Designing a nanobody against a Methylococcales phosphoribosyltransferase domain-containing protein

Target, the phosphoribosyltransferase domain-containing protein from Methylococcales: MICGACLKNPPYFDETVALWHYQTPIQALISTLKFRGKIPIGRLLGRMMANSLRAQEAIPEVIIPVPLHPIRYRQRGFNQAAEIARPIAAILNIPMNMRLCHRALPTQPQTHLNAKARRKNMKKAFQVKGVLKYKHIAIVDDVMTTGTTANELAKTLKQHGAEKVEIWVSARA

Starting nanobody, numbered sequentially along the chain: QVQLVETGGGLVQPGGSLRLSCTASGFSLSGAVLTWYRQAPGKQRELVAVINEELNFTNYTDSVRGRFTISRDNTKNMVYLQMNSLKPEDTAVYYCNVLFRRSWGQGTQVTVSS

Structure prediction before any mutation:
Amino acid sequence: MICGACLKNPPYFDETVALWHYQTPIQALISTLKFRGKIPIGRLLGRMMANSLRAQEAIPEVIIPVPLHPIRYRQRGFNQAAEIARPIAAILNIPMNMRLCHRALPTQPQTHLNAKARRKNMKKAFQVKGVLKYKHIAIVDDVMTTGTTANELAKTLKQHGAEKVEIWVSARA
Amino acid sequence: QVQLVETGGGLVQPGGSLRLSCTASGFSLSGAVLTWYRQAPGKQRELVAVINEELNFTNYTDSVRGRFTISRDNTKNMVYLQMNSLKPEDTAVYYCNVLFRRSWGQGTQVTVSS
């Protein structure tokens, strides 16, 4: 499912798949999940997505959960994208990689950077650590709003040799 | 090769009943989010019903709630739509699908006419 209205410029990602997208009978499904107390909602969403994604013809080589900013990880204690991705990886038998990509940190002291370096540092949202050997990648996130995060990560991955990048999200706002 | 084939449509009088069947091949329905859609002449395809067994979840669009029942049989890899108290406004081509799947089968025609 691709939202053309949300992406006026050609995006770097090739397809978007969302579990939930403002259709009334399906919206109740998401609401039901939010009030279940016994199983983490990310694990349930991931299983539902994986069991439905098995109907797809092409399977990515690797699943990359969107890296959570370190500041937010300290606040939350976990990466929800990773919790969604984990059952997807297990059920589809696709490796999950959390080490290849990370966010550029805004906590770097800016007193040692001129204005041009600070702007470039703030614009570079993601970095690839090591060698990207995968051509077909699925990025997993919990919510997609404008698509900017997904697009920046997809851009970084394609600049490092990826050929097809899909976005798998639980919800699209 | 993933395929979904709809059957069971037909001509029925108002107030009558039909049971639609959808046979899946090439993947297991177990745990998937399964759907029925319909498309009336000149209208957009609309979601009618949804089921997921893992969550014991079913839901329906308002116009069919209480009259239609979605169900499934994992051993036969099938999904069903039991349609009771049919009305002329239910006349449409009915399609089954799986959430995220962008391909559609031929559908099955349901015609409710007095």
């Amino acid at each position: 499912m691709i939202c053309g209205a949300c992406l006026k410029n050609p995006p770097y990602f090739d397809e978007t798949v969302a579990l939930w997208h403002y259709q009334t009978p399906i919206q109740a499904l998401i609401s039901t999940l939010k009030f279940r107390g016994k199983i983490p909602i990310g694990r349930l969403l991931g299983r539902m997505m994986a069991n439905s994604l098995r109907a797809q013809e092409a399977i990515p080589e690797v699943i990359i959960p969107v890296p959570l900013h370190p500041i937010r990880y300290r606040q939350r204690g976990f990466n929800q994208a990773a919790e969604i991705a984990r059952p997807i990886a297990a059920i589809l038998n696709i490796p999950m990689n959390m080490r290849l990509c990370h966010r550029a940190l805004p906590t770097q002291p800016q007193t040692h950077l001129n204005a041009k370096a600070r702007r470039k540092n703030m614009k570079k949202a993601f970095q690839v650590k090591g060698v990207l050997k995968y051509k077909h990648i699925a990025i997993v996130d919990d919510v997609m709003t404008t698509g900017t995060t997904a697009n920046e990560l997809a851009k970084t991955l394609k600049q490092h040799g990826a050929e097809k990048v899909e976005i798998w999200v639980s919800a699209r706002a | 090769q993933v395929q979904l084939v709809e059957t069971g449509g037909g001509l029925v009088q108002p107030g009558g009943s039909l049971r639609l069947s959808c046979t899946a091949s090439g993947f297991s329905l177990s745990g998937a989010v399964l759907t029925w859609y319909r498309q009336a002449p000149g209208k957009q395809r609309e979601l009618v019903a949804v089921i997921n067994e893992e969550l014991n979840f079913t839901n329906y669009t308002d116009s069919v709630r209480g009259r239609f029942t979605i169900s499934r049989d994992n051993t036969k890899n099938m999904v069903y739509l039991q349609m009771n108290s049919l009305k002329p406004e239910d006349t449409a081509v009915y399609y089954c699908n799986v959430l995220f799947r962008r391909s559609w089968g031929q559908g099955t025609q349901v015609t409710v006419s007095s």

All structures and binding effects here are computed rather than measured, and may be mistaken.

Is Leu55→Ile, in the binder's CDR2, bad news for binding?

Result: No, the prediction is neutral. Leucine packs against target Leu33, Leu44 and Met48 and makes a backbone hydrogen bond to target Arg36. Isoleucine keeps that packing and adds target Leu29, but meets Arg36 without the bond. These changes may cancel out. The starting design remains the template, the best design so far.

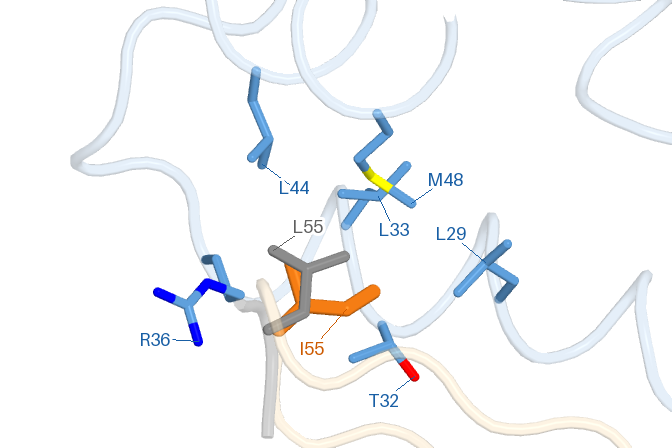
Binder Leu55→Ile, with the old side chain gray, the new one orange, and target residues including Leu33, Arg36, Leu44 and Met48 blue. Each close-up shows one of several predicted models, with close polar atoms joined by dashes; a bond that most other predictions lack is treated as absent in the text.

How does Ala32→Val, in the binder's CDR1, alter the interaction?

Result: The predicted interaction is diminished. Alanine only grazes target Asn51 and Ser52, and the valine candidate cannot be placed reliably on the target. There may be too little room beside this helix for a branched side chain.

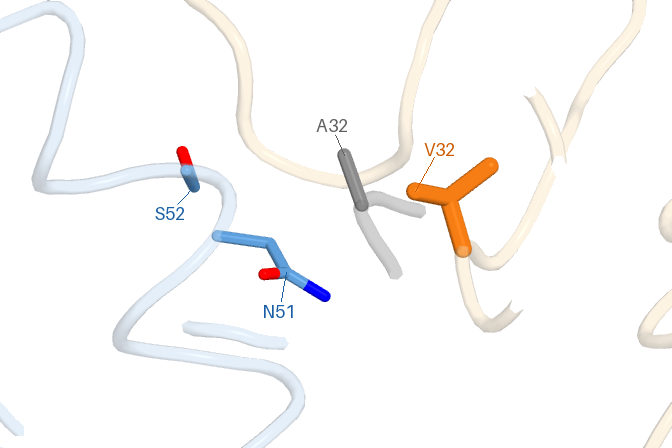
Binder Ala32→Val beside target Asn51 and Ser52.

Does Val50→Met, in the binder's CDR2, hurt binding?

Result: No, it is predicted to be essentially neutral. Valine rests on target Pro25, whereas methionine reaches target Ile26. Binder Leu47 loses both of those partners, and binder Phe57 loses target Ala28. The longer side chain seems to rearrange hydrophobic packing without improving it, so valine stays.

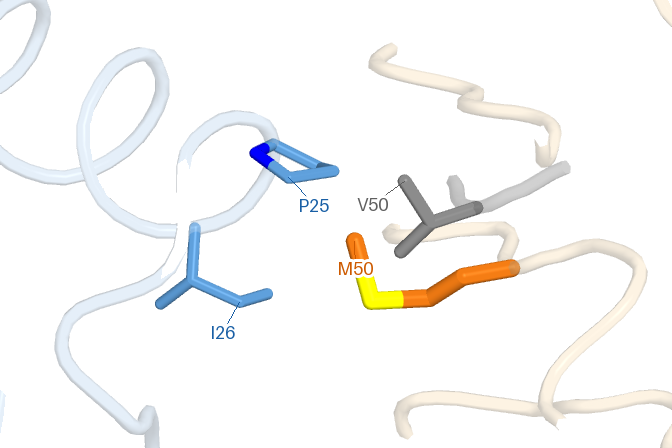
Binder Val50→Met with target Pro25 and Ile26.

Compared with the template, does Gly31→Ile in the binder's CDR1 improve binding?

Result: No, predicted binding declines. Glycine lies at the edge of contact with target Met48 and Asn51, and isoleucine yields no dependable model of the complex. Glycine allows backbone angles that other residues resist, so the loop may need its flexibility or its small size.

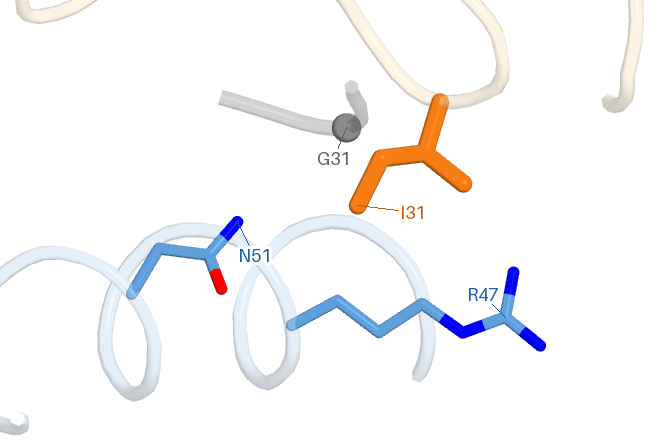
Binder Gly31→Ile near target Arg47 and Asn51.

Is Val33→Gln, in the binder's CDR1, an upgrade or a downgrade?

Result: A predicted downgrade. Valine packs against target Met48 and forms a backbone hydrogen bond to target Ser52. With glutamine, the binder's position becomes uncertain. A longer, polar side chain probably suits this hydrophobic spot poorly, since burying an amide is costly unless it finds hydrogen-bond partners.

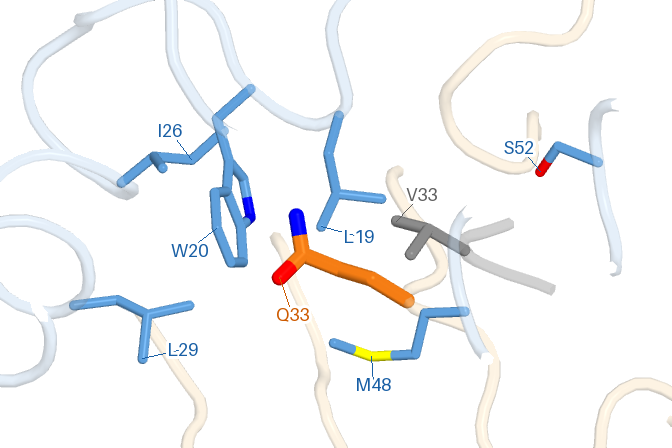
Binder Val33→Gln among target Leu19, Trp20, Met48 and Ser52.

Does Phe57→Ile, in the binder's CDR2, spell trouble for binding?

Result: No, predicted binding is about level. Phenylalanine covers target Ala28 and Leu29, while isoleucine keeps only Leu29, and binder Leu47 slips off target Ile26. A smaller hydrophobic residue appears adequate in this template, but brings no advantage and is not adopted.

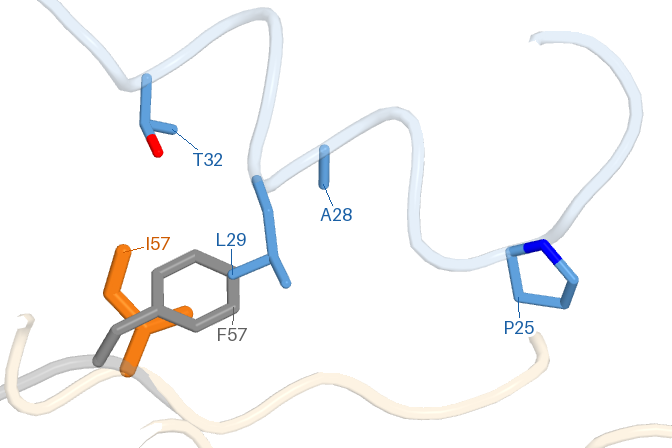
Binder Phe57→Ile with target Pro25, Ala28, Leu29 and Thr32.

What do Ala32→Val in the binder's CDR1 and Arg101→Leu in its CDR3 do to the interaction together?

Result: They are predicted to weaken it. In the template, Ala32 brushes target Asn51 and Ser52, and Arg101 brushes target Ala55 and Gln56. The candidate has no reliable bound arrangement. Val32 is unfavorable by itself and could account for this, leaving the effect of Leu101 unknown.

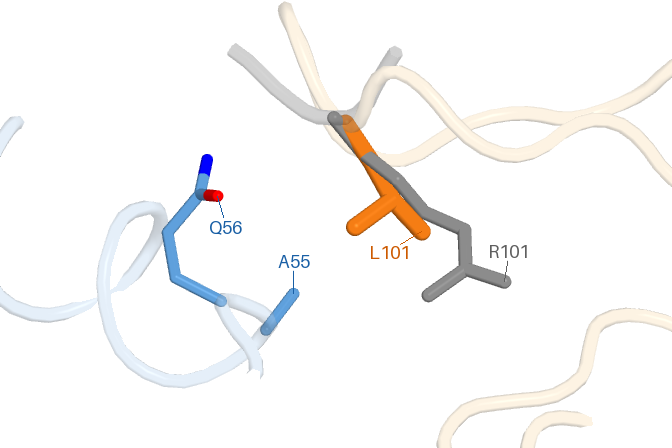
Binder Arg101→Leu near target Ala55 and Gln56, with the candidate laid onto the earlier design's pose.

Would Ser30→Asn, in the binder's CDR1, harm binding?

Result: Yes, binding is expected to suffer. Serine makes a backbone hydrogen bond to target Arg54, and the asparagine candidate cannot be positioned with confidence. A backbone bond could in principle survive the mutation, so the contacts do not explain the loss.

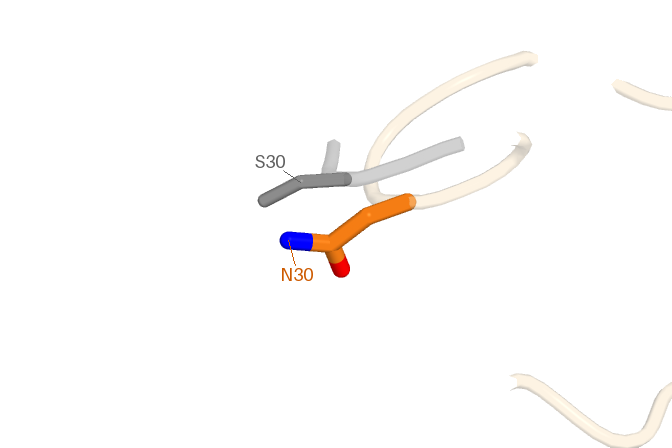
Binder Ser30→Asn, with no target residue close enough to be drawn.

Do Asn59→Trp in the binder's CDR2 and Leu99→Ala in its CDR3 together improve on the template?

Result: Yes, predicted binding improves. Tryptophan gives up asparagine's hydrogen bond to the backbone of target Pro25 but still packs on that residue, and aromatic rings generally sit well against proline. Alanine retains leucine's contact with target Leu19.

Elsewhere, binder Val33 gains target Leu19 and binder Glu54 gains target Met48, while binder Leu47 and Val50 leave target Pro25 and Leu47 also leaves target Ile26. The binder seems to settle differently, though neither mutation can be credited alone. Both enter the template.

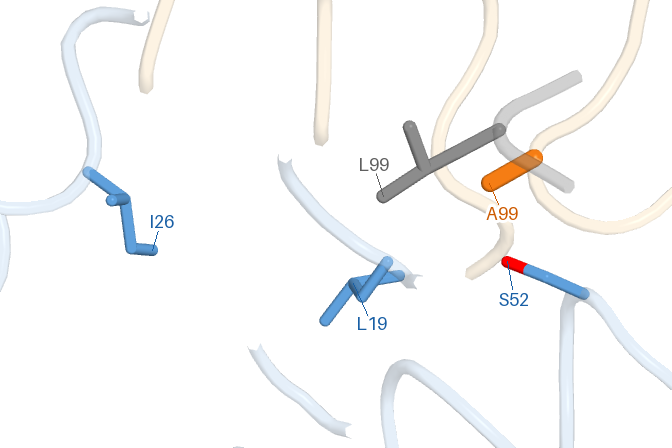
Binder Leu99→Ala with target Leu19, Ile26 and Ser52.

On this template, is Leu55→Ile in the binder an upgrade or a downgrade?

Result: An upgrade, by prediction. Leucine now packs only against target Leu44 and Met48. Isoleucine adds target Thr32 and Leu33 and restores the backbone hydrogen bond to target Arg36. Binder Trp59 also gains target Thr24, while binder Glu54 loses target Leu44. The mutation that was neutral earlier may help now because leucine fits less fully in this setting. Ile55 is carried forward.

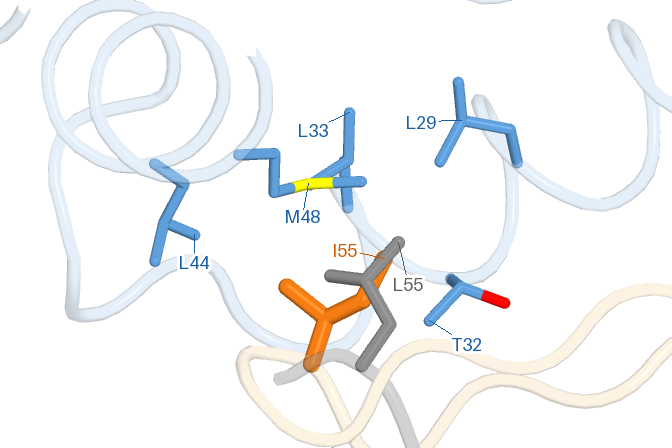
Binder Leu55→Ile among target Leu29, Thr32, Leu33, Leu44 and Met48.

Is Asn52→Phe, in the binder's CDR2, bad for binding?

Result: No, the computed effect is neutral. Asparagine touches target Met48, and phenylalanine extends this to target Trp20 and Leu29. However, binder Val33 and Phe57 lose Trp20, and binder Ile55 loses Met48. The ring apparently takes over surface its neighbors already cover, and Asn52 stays.

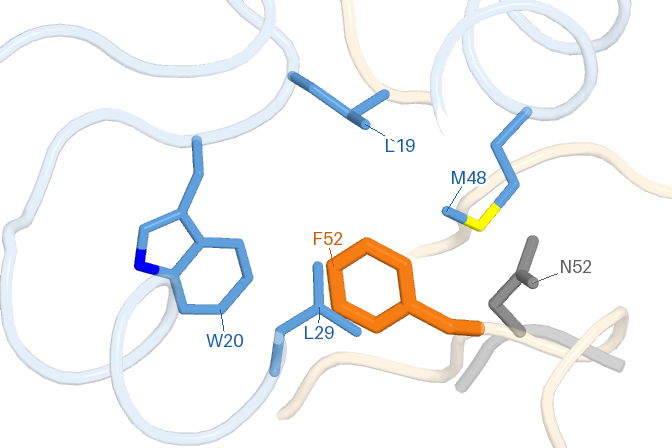
Binder Asn52→Phe with target Leu19, Trp20, Leu29 and Met48.

How do Ile55→Trp in the binder's CDR2 and Val98→Thr in its CDR3 affect the interaction?

Result: The predicted interaction is greatly diminished. In the template, Ile55 fits among target Thr32, Leu33, Leu44 and Met48, and Val98 rests on target Ser52 and Ala55. The candidate gives no trustworthy complex. Tryptophan may overfill its site, or threonine's hydroxyl may be poorly accommodated, but the pair cannot be separated.

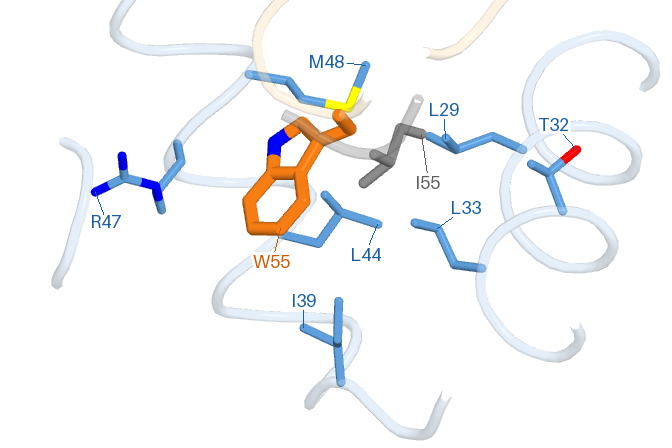
Binder Ile55→Trp among target Thr32, Leu33, Leu44 and Met48.

Does Ala32→Thr, in the binder's CDR1, hurt binding?

Result: Yes, predicted binding suffers badly. Like alanine, threonine only skims target Asn51 and Ser52, but binder Val98 loses its packing on Ser52. That small change hardly explains so large a drop. Still, threonine and valine both branch close to the backbone and both fare worse here, suggesting a problem of shape more than polarity.

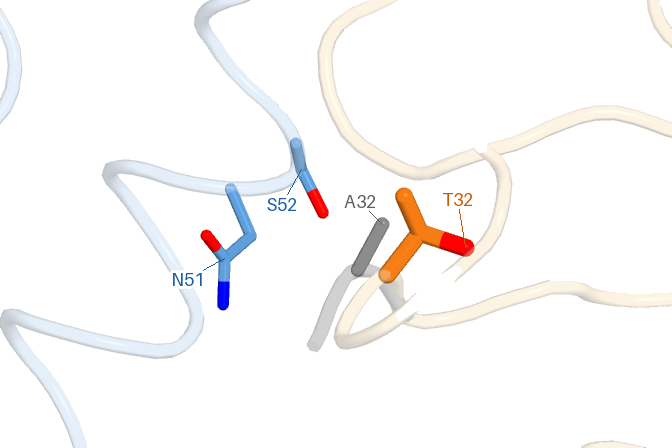
Binder Ala32→Thr beside target Asn51 and Ser52.

Does Phe100→Met, in the binder's CDR3, bind better than the template?

Result: Yes, predicted binding improves greatly. Both side chains pack against target Val17, Ala18, Leu19, Met49 and Leu53, a hydrophobic pocket between strand and helix. Methionine gives up target Ser52 and Gln56, including a backbone hydrogen bond to Gln56, but reaches target Trp168. Its flexible chain probably follows the pocket better than a rigid ring does. Binder Val2 also gains target Glu57, and binder Arg102 gains target Val17. Met100 joins the template.

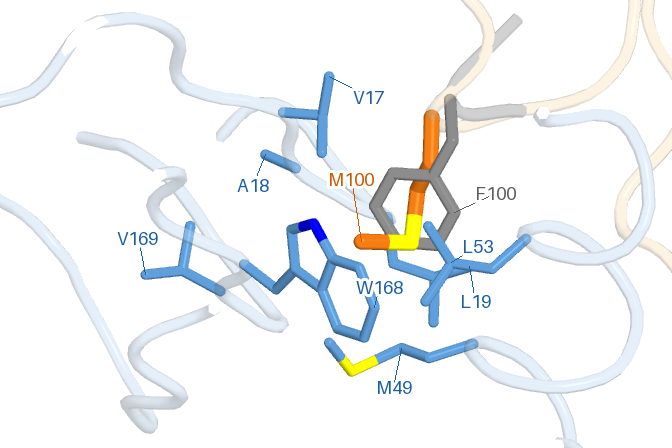
Binder Phe100→Met among target Val17, Ala18, Leu19, Met49, Leu53 and Trp168.

Is Phe27→Ile, in the binder's CDR1, a step up or a step down?

Result: A large predicted step down. Phenylalanine lies against target Arg54 and Ala55, whereas isoleucine hardly reaches them or target Ser52. Binder Val2 loses target Ala55 and Glu57, and binder Ser30 loses its backbone bond to Arg54. New contacts do not compensate, including hydrogen bonds from binder Glu54 to target Asn51 and between the backbones of binder Met100 and target Ala18. The ring may steady this edge of the interface.

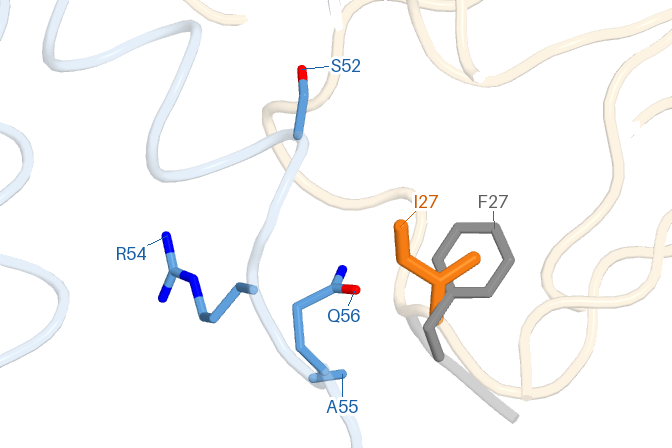
Binder Phe27→Ile near target Ser52, Arg54, Ala55 and Gln56, with the old binder laid onto the new pose.

Are Gly31→Ser in the binder's CDR1 and Phe57→Ile in its CDR2 bad news together?

Result: Yes, predicted binding falls sharply. Serine packs on target Asn51, which glycine only grazes. Phe57 by now covers target Trp20, Ala28, Leu29 and Thr32, and isoleucine retains just Leu29. Binder Ser30 loses its bond to target Arg54, binder Ala32 leaves target Ser52, and binder Asn52 leaves target Met48. Ile57 was tolerated earlier, but the ring now has more to lose, so either mutation could be responsible.

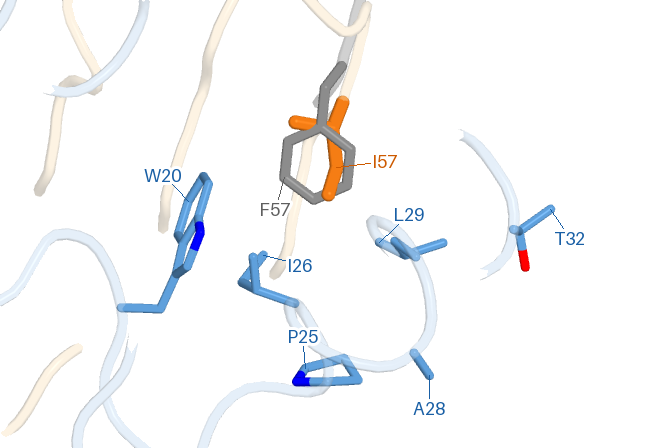
Binder Phe57→Ile with target Trp20, Ala28, Leu29 and Thr32.

How do Phe27→Asp in the binder's CDR1 and Glu54→Asp in its CDR2 change the interaction?

Result: They are predicted to weaken it severely. In the template, Phe27 packs on target Arg54 and Ala55, while Glu54 forms a salt bridge with target Arg47 and touches target Met48. The candidate cannot be placed with any certainty. Losing the ring is plausibly costly, as with Ile27, and the shorter Asp54 may struggle to reach Arg47, but their shares are unknown.

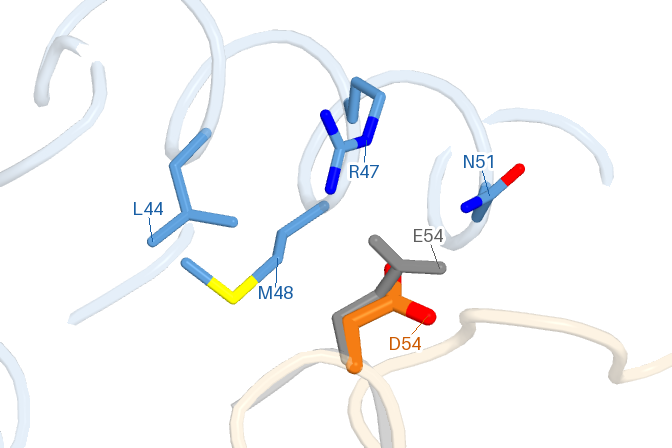
Binder Glu54→Asp near target Leu44, Arg47, Met48 and Asn51, with the candidate laid onto the earlier design's pose.

The best design overall carries Leu55→Ile, Asn59→Trp, Leu99→Ala and Phe100→Met. It is predicted to bind far better than the start, with a confidently modelled interface.

Final nanobody: QVQLVETGGGLVQPGGSLRLSCTASGFSLSGAVLTWYRQAPGKQRELVAVINEEINFTWYTDSVRGRFTISRDNTKNMVYLQMNSLKPEDTAVYYCNVAMRRSWGQGTQVTVSS

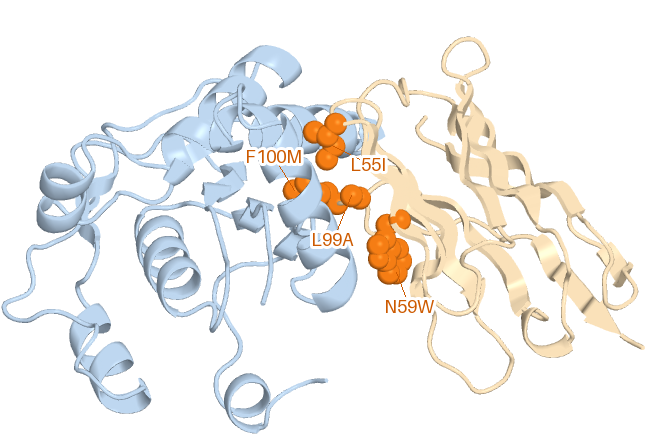
The final complex, with the target pale blue, the binder pale orange and the side chains that differ from the start as orange spheres.

The predictions favor a binder that fits this target's hydrophobic surfaces closely. Binder position 100 does best with flexible methionine in the pocket lined by target Val17, Leu19, Met49, Leu53 and Trp168. Position 55 suits isoleucine against target Leu33, Leu44 and Met48, and position 33 suits a compact nonpolar residue beside target Leu19, Trp20 and Met48. Binder Trp59 on target Pro25 and binder Ala99 on target Leu19 are favored as a pair.

The models also favor keeping binder Phe27 against target Arg54 and Ala55, and retain binder Phe57 over target Trp20 and Leu29. Polar contacts complete the modelled interface: binder Ser28 and Ser30 make backbone hydrogen bonds to target Arg54, and binder Glu54 and Arg102 form salt bridges with target Arg47 and Glu15, respectively.

The predictions argue against enlarging binder Ser30, Gly31 or Ala32, making position 33 long and polar, or removing the ring at position 27. Extra bulk at binder positions 50 and 52 brings no predicted gain, apparently because it displaces contacts the neighbors already make.